Editing a minibinder against Gar1

The target was Gar1 from Thermoplasmata, a component of the H/ACA RNA-protein complex. Its site consisted of several beta strands and their adjoining loops, and the starting binder was a 92-residue protein of helices and strands.

Target sequence: MELLGIVEGITSEGHALVRCASVPELGSAVFDKDRNRIGSVKRILGPVDEPYASVSGEGVSGSLKGAKVYSGQGGNNGRNRGKGRKH

Starting binder: SYKEKWEKYGAKKSAKIGNFKIARRLDEDGNIGFSLLYMSKDILLELVLDEDDSRETIKEKLRNFLKKLKEKYGIKDLDESIIDRIIEKIDQ

All structures and binding changes here were computed, and none was measured in the lab. Each step applied its edits to the baseline, the best design up to that point. Edits always refer to the binder.

Following L26V+L45V, the target was predicted to be bound worse than by the baseline. Binder Val26 kept the backbone hydrogen bond to target Ile44 but lost leucine's packing against target Leu26, while binder Val45 still met target Ser12. The shorter reach at 26 was the likelier cost, and the edits were dropped.

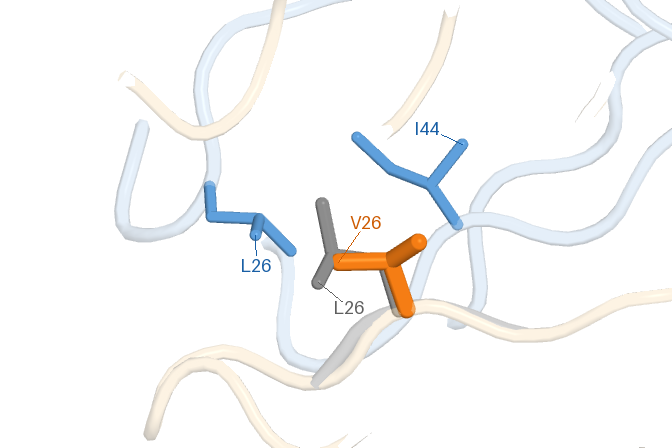
L26V beside target Leu26 and Ile44, with the old side chain gray, the new one orange and target residues blue. Dashes in these pictures mark polar contacts in a single prediction; the text follows the consensus of the predictions, so the two can differ.

Computed ranking placed E7L+A23Y+L45A above the baseline. Binder Ala23 had only grazed target Leu45 and Gly46, whereas tyrosine covered both and reached Pro47 and Tyr52. Binder Leu7 settled against target Val48, and binder Ala45 drew back from target Ser12. Added nonpolar contact plausibly outweighed the loss of binder Gly10's backbone bond to target Val48, though no edit was isolated. This became the baseline.

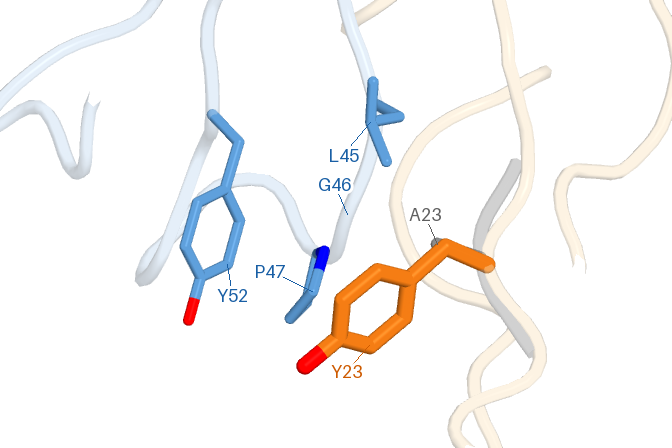
A23Y with target Leu45, Gly46, Pro47 and Tyr52.

Following L26G+S35T, the modelled complex was far less stable, and the variant was discarded. Binder Gly26 retained the backbone bond to target Ile44 but had no side chain for target Leu26, while binder Thr35 gained contact with target Leu45. Both replacements of binder Leu26 had now fared badly, suggesting that its bulk mattered. Glycine may also have loosened the strand.

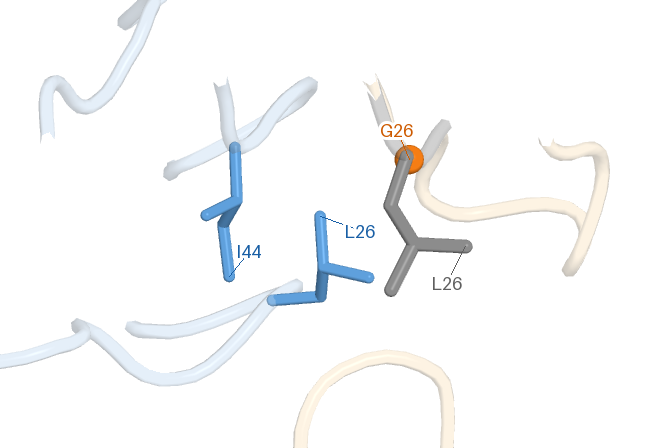
L26G with target Leu26 and Ile44.

The R25N+L37V variant was expected to bind on par with the baseline, which stayed. Binder Asn25 lay against target Arg43, as arginine had, and added target Leu45, from which the shorter binder Val37 retreated. Binder Asp27 lost its salt bridge to target Arg43. The gains and losses apparently cancelled.

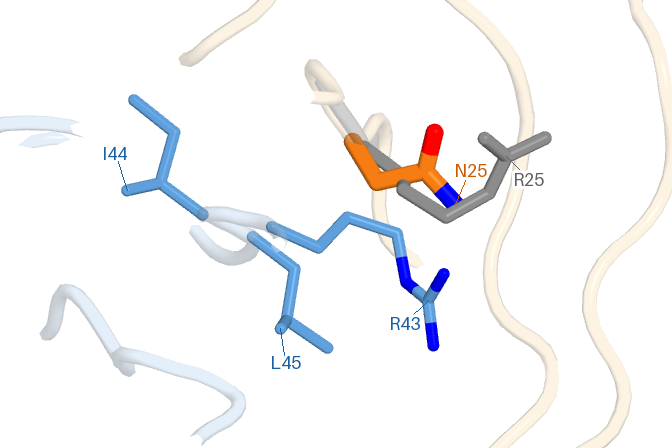
R25N with target Arg43, Ile44 and Leu45.

Variant W6S+R25W+E28D was predicted to lower affinity and was set aside. Binder Trp6 had covered target Val23, Ile44 and Leu45, a hydrophobic patch that serine could not fill. Binder Trp25 added contact with target Leu45, and binder Asp28 preserved glutamate's backbone bond and salt bridge to target Lys42. Losing the large ring at 6 seemed the main cost.

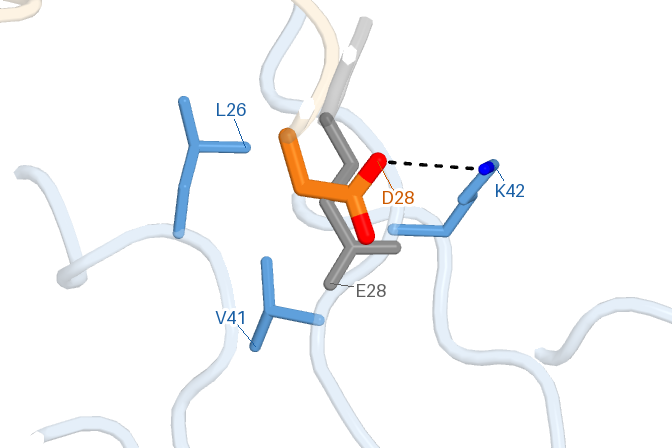
E28D with target Leu26, Val41 and Lys42, the old binder laid onto the new pose.

With A11K+Y23V+M39Q, the target was expected to be held less well, so the baseline remained. Binder Val23 kept target Leu45 and Gly46 but fell short of Pro47 and Tyr52. Binder Lys11 largely gave up alanine's contact with target Pro47 and Val48, as binder Gln39 did methionine's with target Glu8. All three positions lost packing, leaving no single culprit.

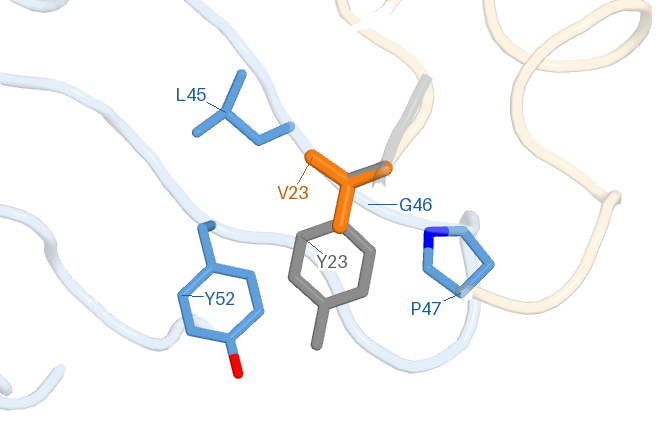
Y23V with target Leu45, Gly46, Pro47 and Tyr52.

The calculation put K3I+L7E+A45L level with the baseline, and it was not adopted. Binder Ile3 and Glu7 touched target Val23 and Val48 respectively, like their predecessors, and binder Leu45 regained target Ser12. Reverting two earlier edits without evident cost suggested that A23Y had supplied that earlier gain, unless K3I was compensating.

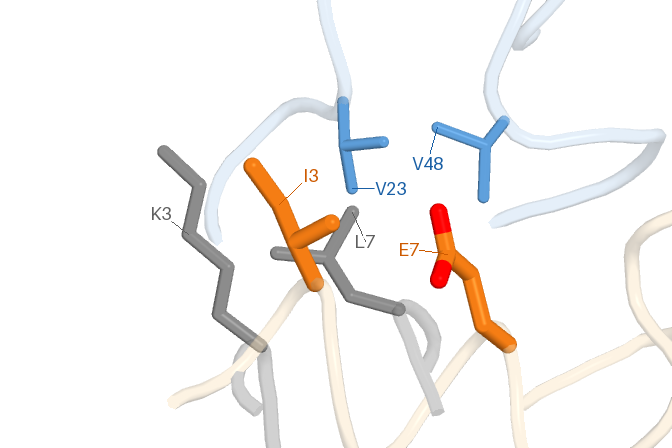
K3I and L7E with target Val23 and Val48, the old binder laid onto the new pose.

Following D27E+K41R+E46D, the predicted complex was about equally stable, leaving the baseline in place. Binder Glu27 maintained the salt bridge to target Arg43, while binder Arg41 lost a hydrogen bond to target Lys65. Binder Asp46 escaped a like-charge approach to target Glu13 and hydrogen-bonded to Ser12, but gave up its own bridge to Arg43. Binder Leu44 also lost its backbone bond to target Ser12, so this looked like an even trade.

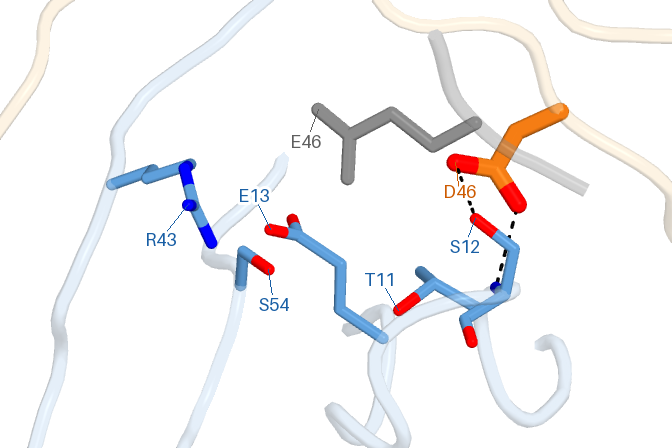
E46D with target Thr11, Ser12, Glu13, Arg43 and Ser54.

The Y23N+A45T+V48Q variant was predicted to bind far more weakly and was rejected. It could not be placed reliably on the target, so its contacts were unknown. Polar asparagine probably suited target Leu45 and Pro47 poorly compared with binder Tyr23, but the other edits might have disturbed the binder's own sheet.

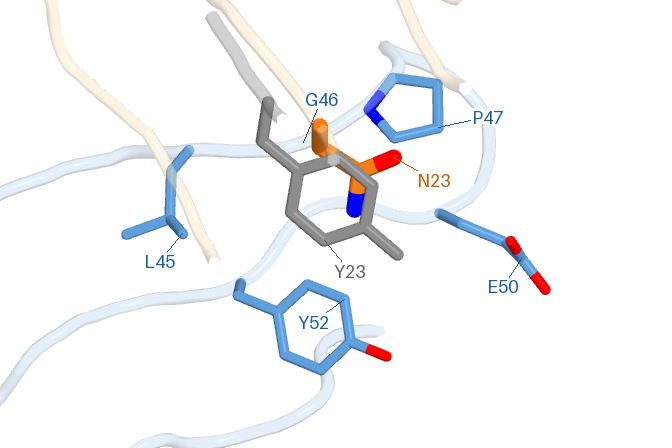
Y23N with target Leu45, Gly46, Pro47, Glu50 and Tyr52, the variant laid onto the earlier design's pose.

Variant R25T+D50Y+I82V was computed to enhance affinity and became the baseline. Binder Arg25 had rested against the likewise positive target Arg43. Threonine hydrogen-bonded to that residue and to the backbone of target Ile44, and packed against target Leu45. Binder positions 50 and 82 had no persistent target contact before or after. Thr25 was therefore the plausible contributor, although charge removal alone seemed insufficient, since the Asn25 and Trp25 variants had not improved.

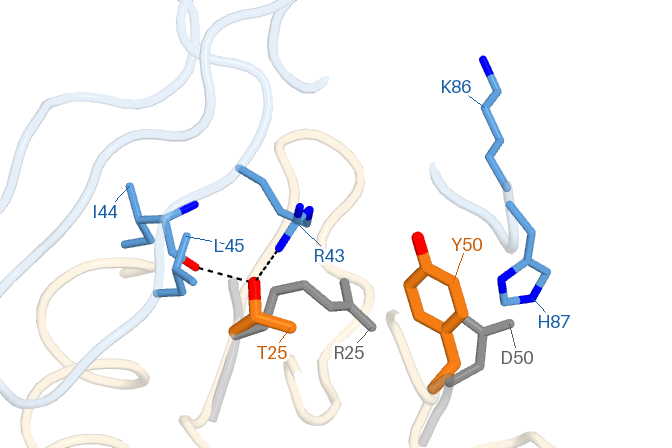
R25T and D50Y with target Arg43, Ile44, Leu45, Lys86 and His87, the old binder laid onto the new pose.

After D27I+M39F+D52K, the target was predicted to be bound far worse, and none of the edits was kept. Binder Ile27 still touched target Arg43 but offered no complementary charge, and binder Thr25 lost both hydrogen bonds. Binder Phe39 abandoned target Glu8, while position 52 remained out of contact. Removing two acids and adding a lysine may have been unfavorable near this basic stretch of the target.

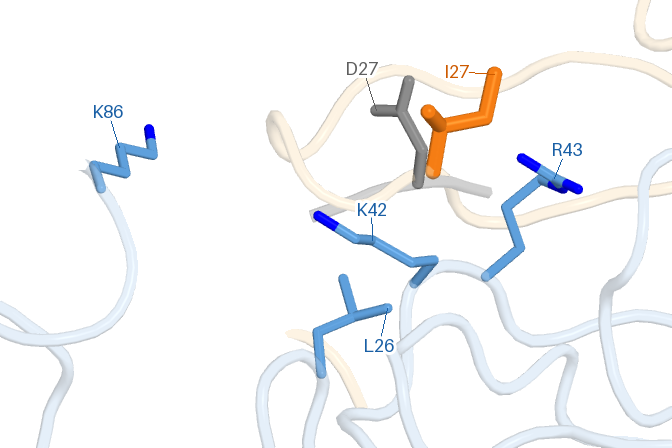
D27I with target Leu26, Lys42, Arg43 and Lys86.

Modelling placed K3E+A11T+K68R level with the baseline, which was retained. Binder Glu3 newly met target Val23, binder Thr11 closed on target Val48, and binder Arg68 formed a salt bridge with target Glu13, which lysine had only brushed. The contacts did not explain why these additions brought no gain.

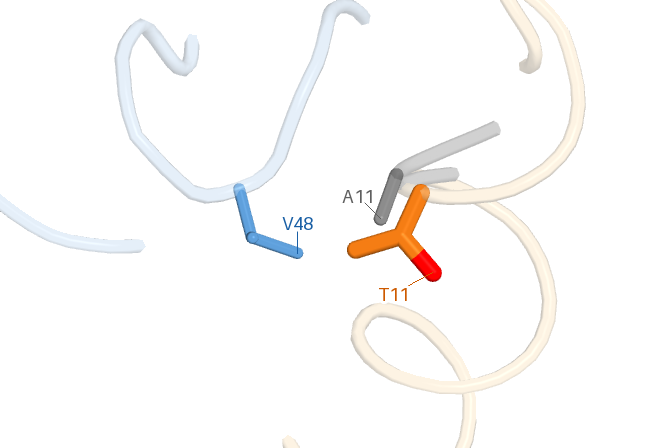
A11T with target Val48.

Following Y2I+D27E+K68P, the computed complex was far less stable, and the edits were abandoned. Binder Tyr2 had lain against target Glu25, Leu26 and Ile44 and hydrogen-bonded to the Leu26 backbone, and isoleucine did none of this. Proline at 68 lost only a faint contact but probably strained its helix. Binder Glu27 bridged to target Arg43 and had been tolerated earlier, so the other two edits were more suspect.

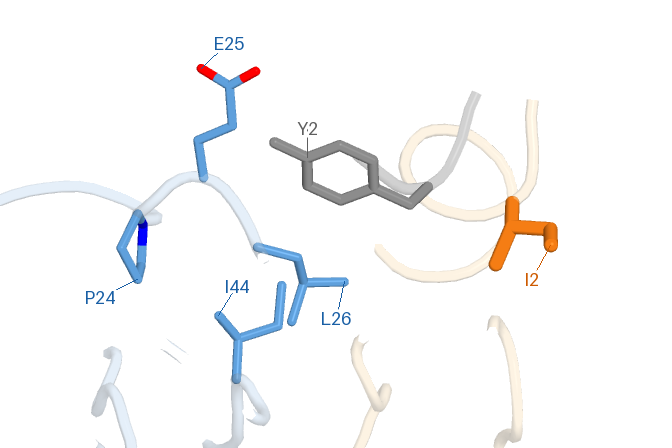
Y2I with target Pro24, Glu25, Leu26 and Ile44.

The Y23H+L37R+K41R variant was expected to bind more weakly and went no further. Binder His23 kept tyrosine's contacts except target Pro47. Binder Arg37 lost target Leu45 and brought a charge beside Leu17, while binder Arg41 left target Lys65. Greater polarity over the two target leucines was a reasonable explanation.

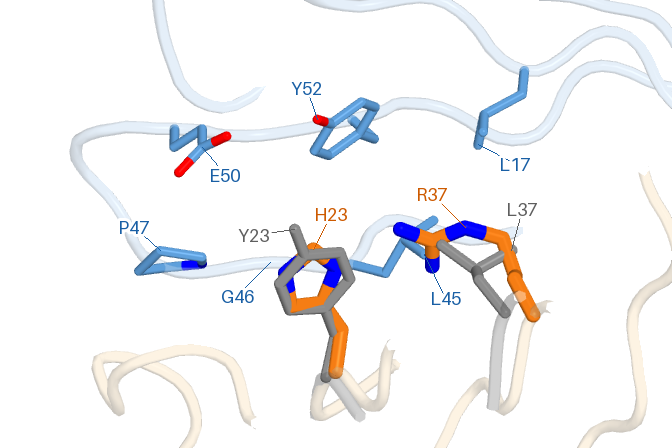
Y23H and L37R with target Leu17, Leu45, Gly46, Pro47, Glu50 and Tyr52.

Variant Y23F+V48I+K68L was also assessed as affinity-lowering in the model, so the baseline held. Binder Phe23 matched tyrosine's packing, binder Ile48 stayed on target Arg43, and binder Leu68 grazed target Ser12 instead of Glu13. Binder Tyr2, Trp6 and Thr25 shed some contacts, but the edited positions offered no clear explanation.

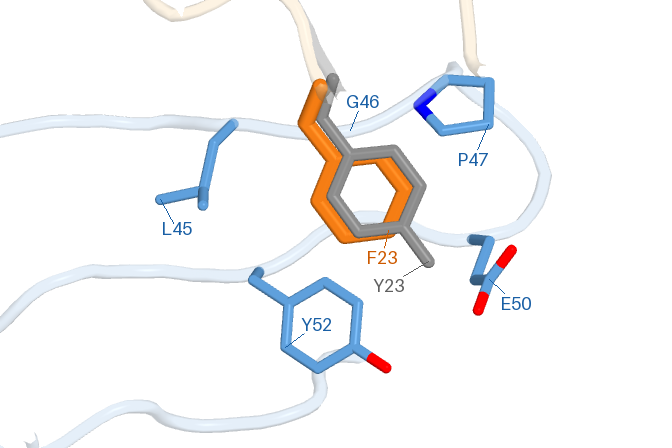
Y23F with target Leu45, Gly46, Pro47, Glu50 and Tyr52.

Following Y23V+S35T, the target was predicted to be bound better than by the baseline, and both edits were kept. Binder Val23 gave up target Pro47 and Tyr52 while joining binder Thr35, which packed as serine had, on target Leu45. Binder Trp6 regained target Val48, binder Gly10 recovered its backbone bond there, and binder Lys21 bridged to target Glu50, although binder Thr25 lost its hydrogen bonds. The smaller side chain may have let the first helix settle, and both new residues favor strands. Each edit had earlier appeared in a poorer variant, so its value seemed to depend on context or on the accompanying edits.

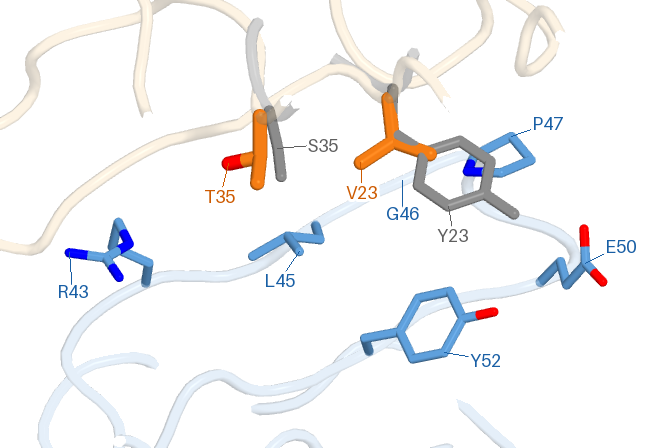
Y23V and S35T with target Arg43, Leu45, Gly46, Pro47, Glu50 and Tyr52.

This last design was the best overall, with a confident modelled interface and predicted binding far better than at the start. It carried E7L+A23V+R25T+S35T+L45A+D50Y+I82V.

Final binder: SYKEKWLKYGAKKSAKIGNFKIVRTLDEDGNIGFTLLYMSKDILAELVLYEDDSRETIKEKLRNFLKKLKEKYGIKDLDESVIDRIIEKIDQ

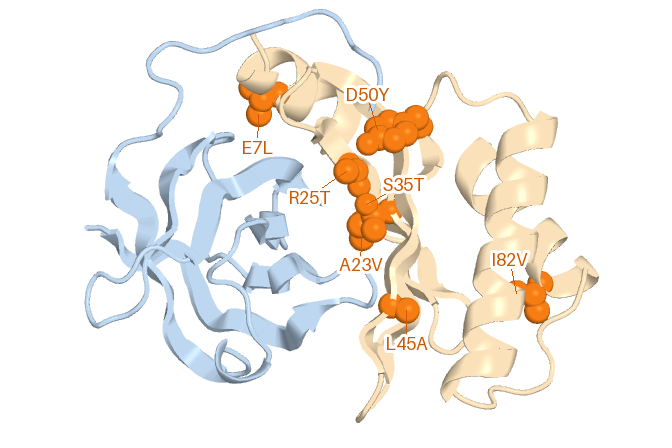
The final complex, with the target pale blue, the binder pale orange and side chains changed from the start as orange spheres.

Overall, the predictions favored a binder strand paired with the target's edge, through backbone bonds from binder Arg24, Leu26 and Glu28 to target Gly46, Ile44 and Lys42. Around it they favored large hydrophobic side chains, with binder Tyr2 and Leu26 on target Leu26, and binder Trp6 across target Val23, Ile44, Leu45 and Val48. Target Leu45 suited valine or tyrosine at binder position 23, depending on context, with threonine at 35, while target Leu17 suited leucine at 37.

Beside target Lys42 and Arg43, the preferred binder residues were threonine at 25 and acids at 27 and 28. Binder Asp29, Asn31 and Tyr50 also met the target's basic tail in the final model, but that segment was probably flexible and its contribution was not isolated. The predictions argued against shrinking binder positions 2, 6 or 26, putting polar or charged groups at 23 or 37, removing the acid at 27, and placing proline within a helix. These remained inferences, because every step combined edits.